Student: The target is an RNA polymerase sigma-70 region 2 domain-containing protein from a Verrucomicrobiota bacterium: MHTEATAAQPDVSELDLVKRCQQGDTTAFDELVTRYRTRIFGMIYNMVHNEQDAWDLAQDSFVKAWKSINRFRGKSSFYTRIYRIVMNVTIDWLRKKQVKGAGTEFGYERDDRLAAQETG

The starting nanobody, numbered sequentially along its chain: QVQLVESGGGLVQAGGSLRLSCAASGNIGLLYRFGWYRQTPGSQRELVATIRSFADGSAGNTNYVDSVKGRFTISGDNAKNTVYLQMSSLKPEDTAVYYCNLRMLDYASGRYENYWGQGTQVTVSS

The two are predicted to dock like this:
Amino acid sequence: MHTEATAAQPDVSELDLVKRCQQGDTTAFDELVTRYRTRIFGMIYNMVHNEQDAWDLAQDSFVKAWKSINRFRGKSSFYTRIYRIVMNVTIDWLRKKQVKGAGTEFGYERDDRLAAQETG
Amino acid sequence: QVQLVESGGGLVQAGGSLRLSCAASGNIGLLYRFGWYRQTPGSQRELVATIRSFADGSAGNTNYVDSVKGRFTISGDNAKNTVYLQMSSLKPEDTAVYYCNLRMLDYASGRYENYWGQGTQVTVSS
């Protein structure tokens, strides 16, 4: 008799990963990133049409998700919450880019340039 | 705390090749970007190439300054927390100290932190 096992990850639920993140387990958060990073990139790319910016915004969105992981209560999926973060981050980025124009630095790109400068 | 160890620099004749390596110690997670920068005396460090941890093999996960496109290739080994810079068709103008940079999430602070290696000299003789 052949039993078809589901490909879903039933022994590590998304709610379990979120609870582990709330306890400081960074490997649980890495699993959430792995599950969603490509989908999140594609969503952002369709909004900004630039691969480098889309990867930067995706990464920033996951960073914000980590910072707010304690606000996740389990009533909605991690994807629903990361989706809201992605939309807020990307729309805010587009708004700031429009106001400041092309070539204006946003967030961590400015930090990269400052970190590249030699001190002493 | 993360430390970066660069290797692979040296003296090479024009047209030659070198492979730089940069290994990060410690847990760097999945929210990071490696970069190679270079600097000549009297100048600021300039970006050479970057690679993002979100890379799934697609174009656009790497970036190069125009002067090295087609000659240099940045790549990474996530299992070893290591980034490489394969440099081919080297020119005297590529002579510089090459620095590895890692920008990553510090999980405790929730902020990006930047780490730099000590640099490795690449000298291309004519």

Tutor: Every structure and every verdict on binding here is a computed prediction, not a measurement.

Student: What does L30I/S53D/L105F do to the nanobody?

Tutor: Predicted affinity rises, and this variant becomes the template. In CDR1, I30 keeps the leucine's contact with target D30 and also reaches V33 and T34. In CDR2, D53 forms a salt bridge with target R37, which serine only grazed. In CDR3, F105 lies against target V63 and W66, as leucine did. Any of these could contribute.

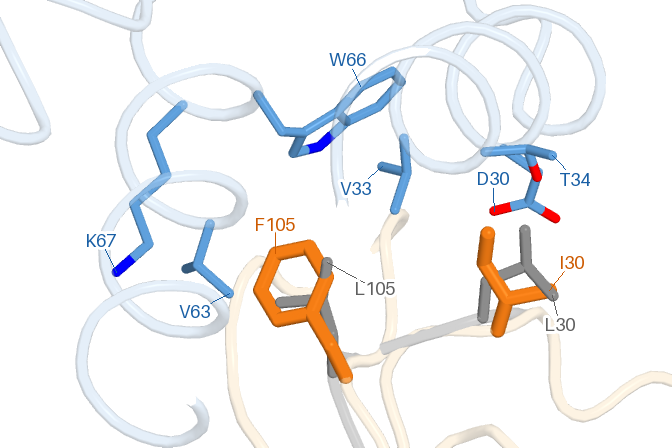
L30I and L105F near target D30, V33, T34, V63 and W66, with old side chains gray, new ones orange and target residues blue. These views use one predicted model apiece and draw its polar contacts as dashes; some don't hold up in repeat predictions, and the text doesn't count them.

Student: How about Y32F/D53Y/Y107S?

Tutor: It is predicted to be very damaging, leaving no reliable pose. Binder Y32 hardly touched the target, but D53 paired with target R37, and Y107 in CDR3 covered target T26, F29, D30 and W66. Serine is probably too small for that patch, though the mutations aren't separated.

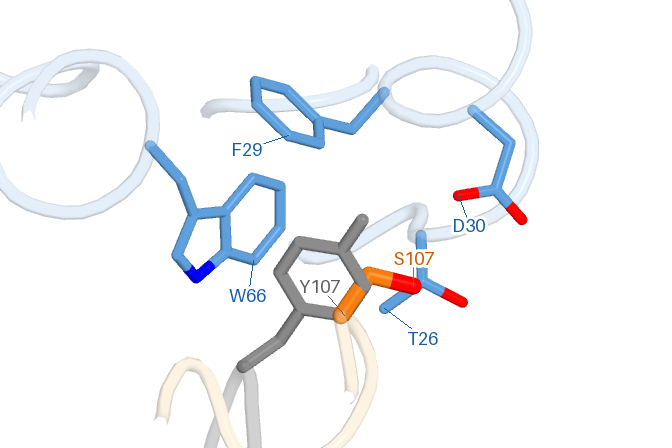
Y107S beside target T26, F29, D30 and W66.

Student: And Y32R/F54P?

Tutor: The pair is predicted to be helpful and joins the template. Binder R32 only brushes target Q59, like the tyrosine, and P54 grazes target W55 where F54 had no steady contact. Binder F105 gains contact with target K67, but the contacts don't really explain the improvement.

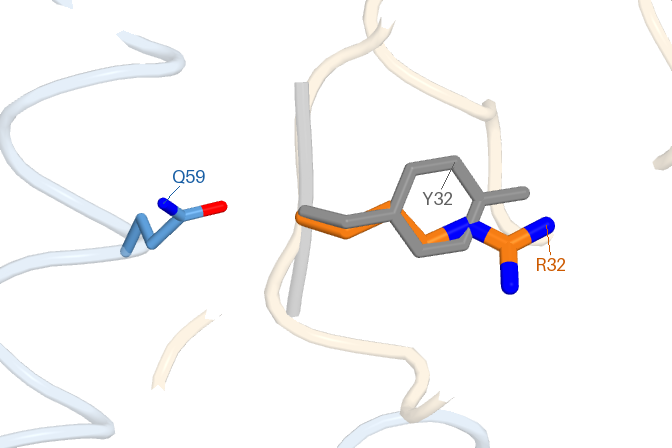
Y32R next to target Q59.

Student: What happens with D106S/Y107L in CDR3?

Tutor: It is predicted to boost binding, so both mutations carry forward. Binder position 106 has no steady contact either way. L107 gives up the tyrosine's contact and hydrogen bond with target D30, but keeps T26, F29 and W66, including a backbone hydrogen bond to W66. The pose shifts: binder L31 reaches target V63, and the backbone of binder R32 bonds to target Q59. Leucine may let the loops settle better.

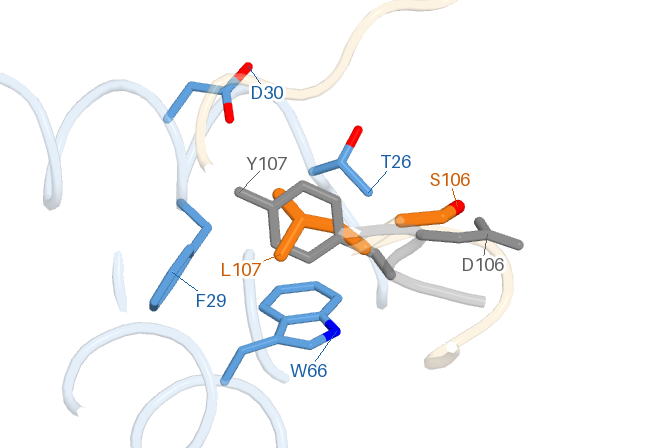
Y107L and D106S, with target T26, F29, D30 and W66.

Student: Where does R32K/L107E lead?

Tutor: Predicted affinity falls sharply, and no pose is convincing. Lysine keeps the charge at binder position 32, whose bond to target Q59 came from the backbone. I suspect E107 more, since it would put a carboxylate against target F29 and W66, near the acidic D30.

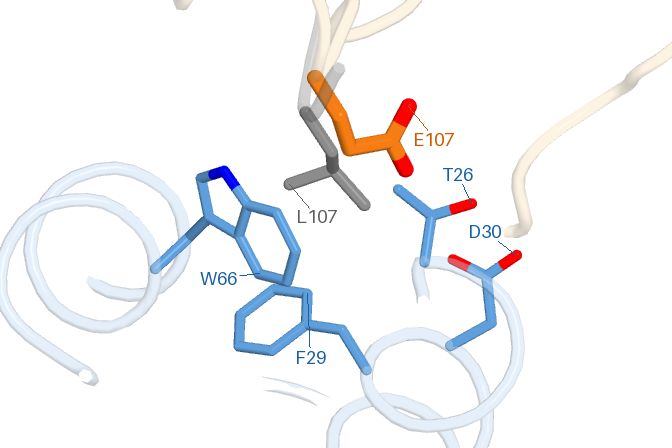
L107E among target T26, F29, D30 and W66.

Student: What about I30S/L107Y?

Tutor: This variant is less likely to bind, by the model. Binder S30 forms hydrogen bonds with target D30 and R37 but loses the isoleucine's packing on V33. Y107 regains its bond to target D30 and loses the backbone bond to W66. In the shifted pose, binder L31 leaves target V63, and binder R32 sits near the like-charged target R37. The new polar contacts apparently don't repay those costs.

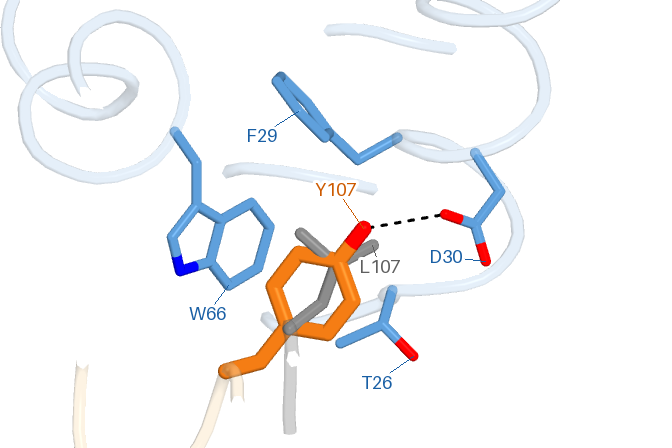
L107Y with target T26, F29, D30 and W66.

Student: How does N101I/G110W/Y112L in CDR3 fare?

Tutor: It is predicted to be severely harmful, with no dependable pose. Binder N101 had no steady contact and G110 only skimmed target K67, whereas Y112 rested on target V63, E105 and F106. Losing that ring may matter, but so may a bulky tryptophan replacing a flexible glycine.

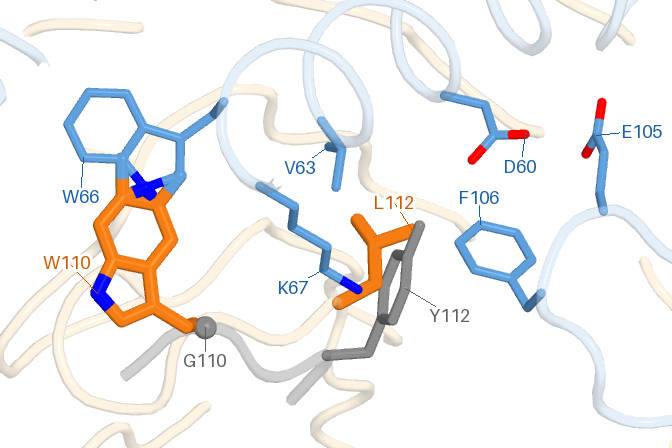
Y112L and G110W near target V63, K67, E105 and F106.

Student: And R32K/D53E/R103G?

Tutor: It is predicted to diminish binding. Binder E53 preserves the salt bridge to target R37, but K32 loses the backbone bond to target Q59. In CDR3, R103 packed against target E105 and F106 and formed a salt bridge with E105; glycine keeps none of that. Since K32 still allows a pose here, E107 looks the likelier cause of the earlier collapse.

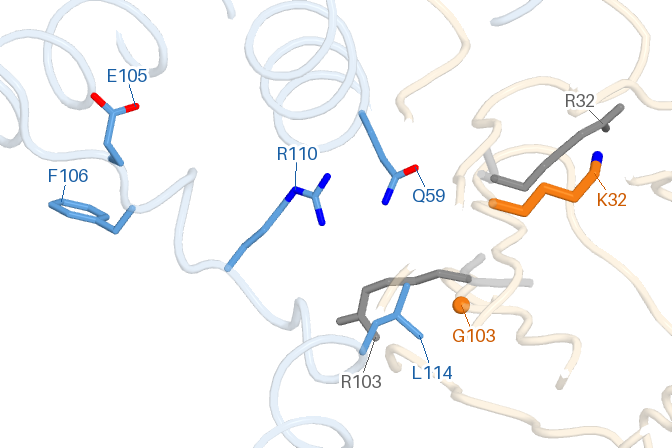
R103G and R32K, with target Q59, E105, F106 and R110.

Student: What comes of L107V/Y112L?

Tutor: Predicted affinity drops steeply, and the model cannot place the binder with confidence. Valine may be too short to span target T26, F29 and W66, while leucine lacks the broad ring that covered target V63 and F106. Both variants with Y112L lose their pose, which casts suspicion on it without isolating it.

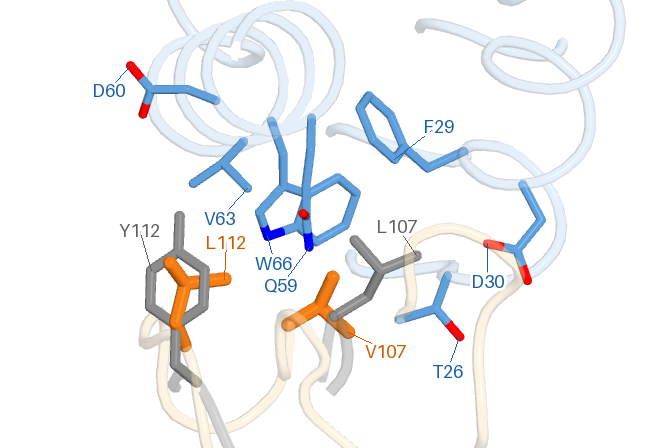
L107V and Y112L near target T26, F29, V63 and W66.

Student: What about L31V/R32S in CDR1?

Tutor: The variant is far less likely to bind, by the model. Binder L31 nestled among target V33, Q59, F62 and V63, but valine merely grazes Q59, to which S32 makes a hydrogen bond. The pose shifts, and binder I30 leaves target D30 and V33 for F29, F62 and V63. It seems to move into the space leucine vacated, abandoning its own site.

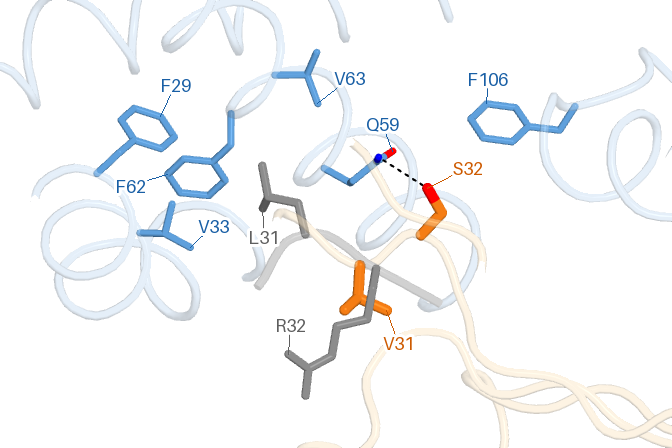
L31V and R32S beside target V33, Q59, F62 and V63.

Student: And L31A/R33G?

Tutor: It is predicted to be highly damaging, and no credible pose remains. Alanine would leave the hydrophobic site of binder L31 largely empty. Glycine also removes binder R33's salt bridge to target D111 and its hydrogen bonds to the backbone of target F106 and G107. Either loss could be responsible.

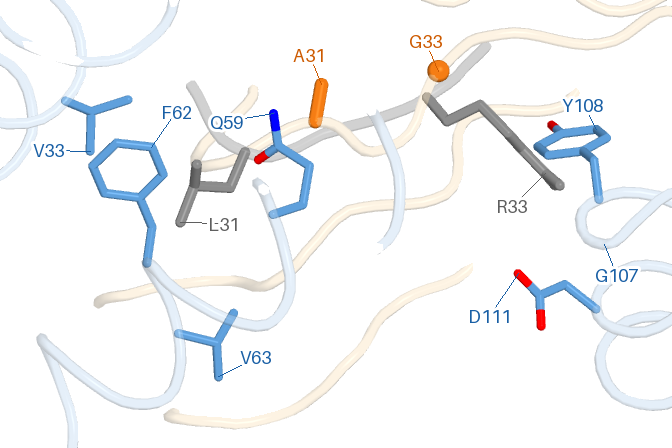
L31A and R33G, with target V33, F62, V63, G107 and D111.

Student: What does R52Y/D53G do in CDR2?

Tutor: It is predicted to be advantageous and becomes the template. Binder Y52 keeps the arginine's packing on target W55, trades its salt bridge with target D56 for packing and a hydrogen bond, and bonds to target R37 through its backbone. G53 gives up the salt bridge to R37, but the pose shifts and the binder's own D56 takes it over. Binder G60 and N61 now engage target W55, while binder R33 loses its bonds to the target's loop. Glycine may give CDR2 room for this arrangement.

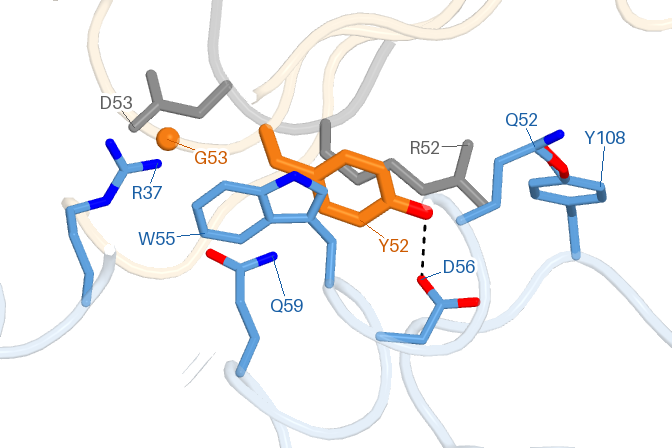
R52Y and D53G near target R37, Q52, W55 and D56.

Student: How about G53A/Y112R?

Tutor: Predicted affinity falls a long way. Binder R112 gains a salt bridge to target D60 but loses the tyrosine's packing on V63 and F106, and A53 has no steady contact. The pose moves, separating binder L31 from target V63 and breaking the backbone bonds of binder R32 and Y52. One new charge pair seems poor compensation, though alanine may also disturb CDR2.

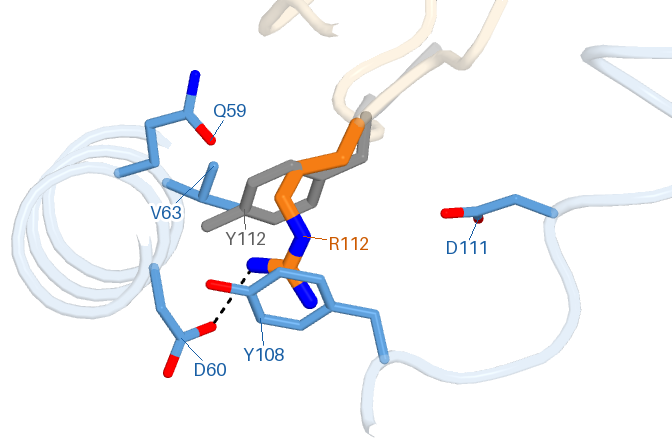
Y112R near target Q59, D60 and V63, with the old binder laid onto the new pose.

Student: And R33I/T50D?

Tutor: It is predicted to be tolerated, with no real gain, so the template stays. Binder R33 now only grazes target Q59 and F106, and isoleucine is similarly peripheral. In CDR2, T50 brushed target Q52, while D50 has no steady contact. There was apparently little to lose.

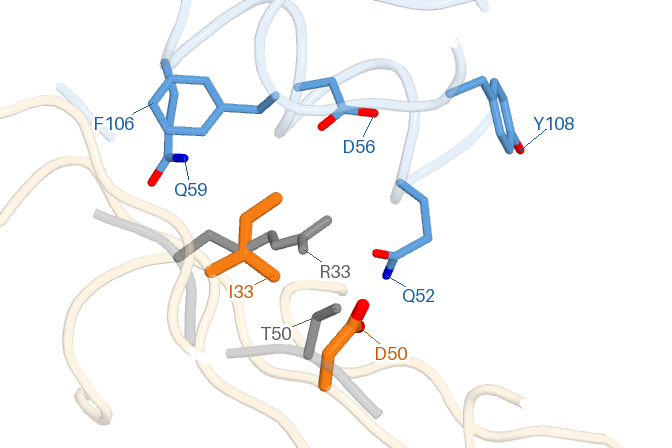
R33I and T50D, with target Q52, D56, Q59 and F106.

Student: What happens with I30L/T50S?

Tutor: The pair is predicted to be harmless but no improvement, and is not kept. Binder L30 lies against target D30 and V33 just as isoleucine does, and S50 still only skims target Q52. Binder Y52 loses its backbone bond to target R37, while P54 gains contact with R37 and Y112 bonds to target D60, perhaps evening things out.

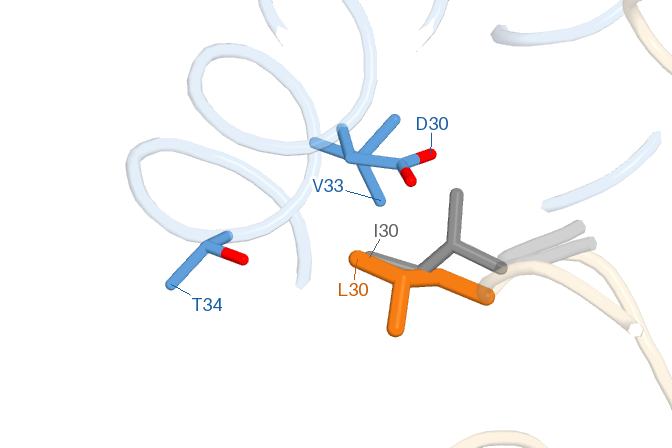
I30L beside target D30, V33 and T34.

Student: What about R33Q/Y52E?

Tutor: It is predicted to diminish binding drastically, with no trustworthy pose. Binder position 33 accepted isoleucine, so E52 is the stronger suspect. It would remove the ring lying on target W55 and bring a negative charge up to target D56, which both arginine and tyrosine could complement.

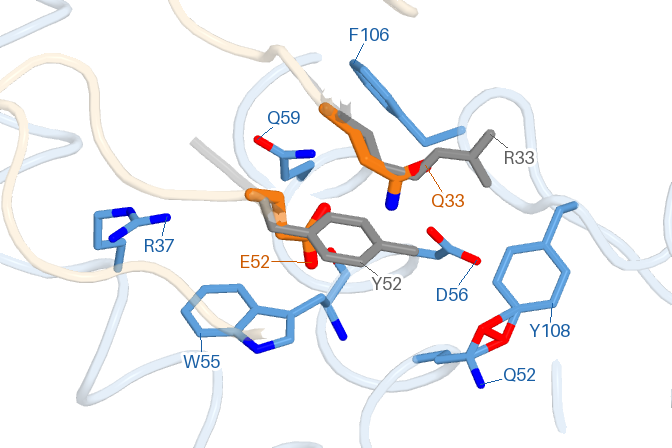
Y52E and R33Q near target R37, W55, D56 and Q59, with the variant laid onto the earlier design's pose.

Student: And L31I/R103Q/L107I?

Tutor: It is predicted to be very harmful. Binder I31 keeps target V33 and V63 and adds Q59 and F106, but loses F62. I107 loses target F29 and the backbone bond to W66, and Q103 drops the arginine's packing on target Y108. Isoleucine branches closer to the backbone than leucine, which may keep it from these aromatic rings, though the mutations aren't separated.

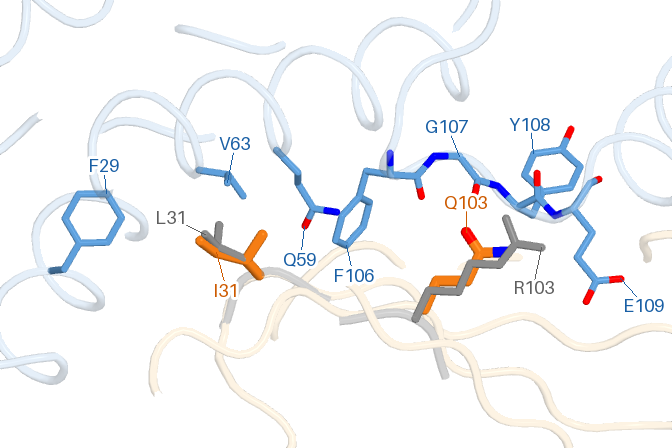
L31I and R103Q among target F29, Q59, V63, F106 and Y108.

Student: Which design comes out best overall?

Tutor: The template carrying L30I/Y32R/R52Y/S53G/F54P/L105F/D106S/Y107L. It has a confidently modelled interface and is predicted to bind far better than the start: QVQLVESGGGLVQAGGSLRLSCAASGNIGILRRFGWYRQTPGSQRELVATIYGPADGSAGNTNYVDSVKGRFTISGDNAKNTVYLQMSSLKPEDTAVYYCNLRMFSLASGRYENYWGQGTQVTVSS

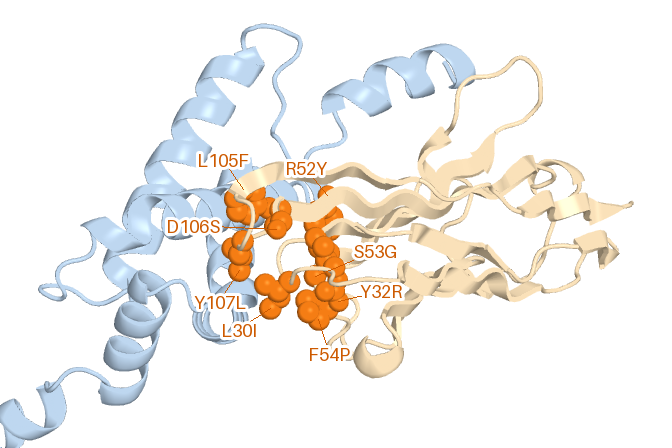
The whole final complex, target pale blue and binder pale orange, with side chains that differ from the start as orange spheres.

Student: So what does this target want from a binder?

Tutor: The predictions favor well-fitted hydrophobic side chains on its helices: leucine at binder 31 against target V33, F62 and V63, leucine at 107 against target T26, F29 and W66, and isoleucine or leucine at 30 against target D30 and V33. The best design also sets binder F105 on target V63, W66 and K67, Y112 on target V63 and F106, and R103 on target Y108. In CDR2, the predictions favor tyrosine at 52 against target W55 and D56, together with glycine at 53 and an acidic partner for target R37, supplied by binder D56. Binder positions 33 and 50 look more permissive.

They argue against shrinking 31 or 107 or using isoleucine there, putting glutamate at 52 or 107, replacing Y112 or R103, and trading hydrophobic packing for an extra polar contact. Since the mutations came in groups, each of these preferences remains an inference.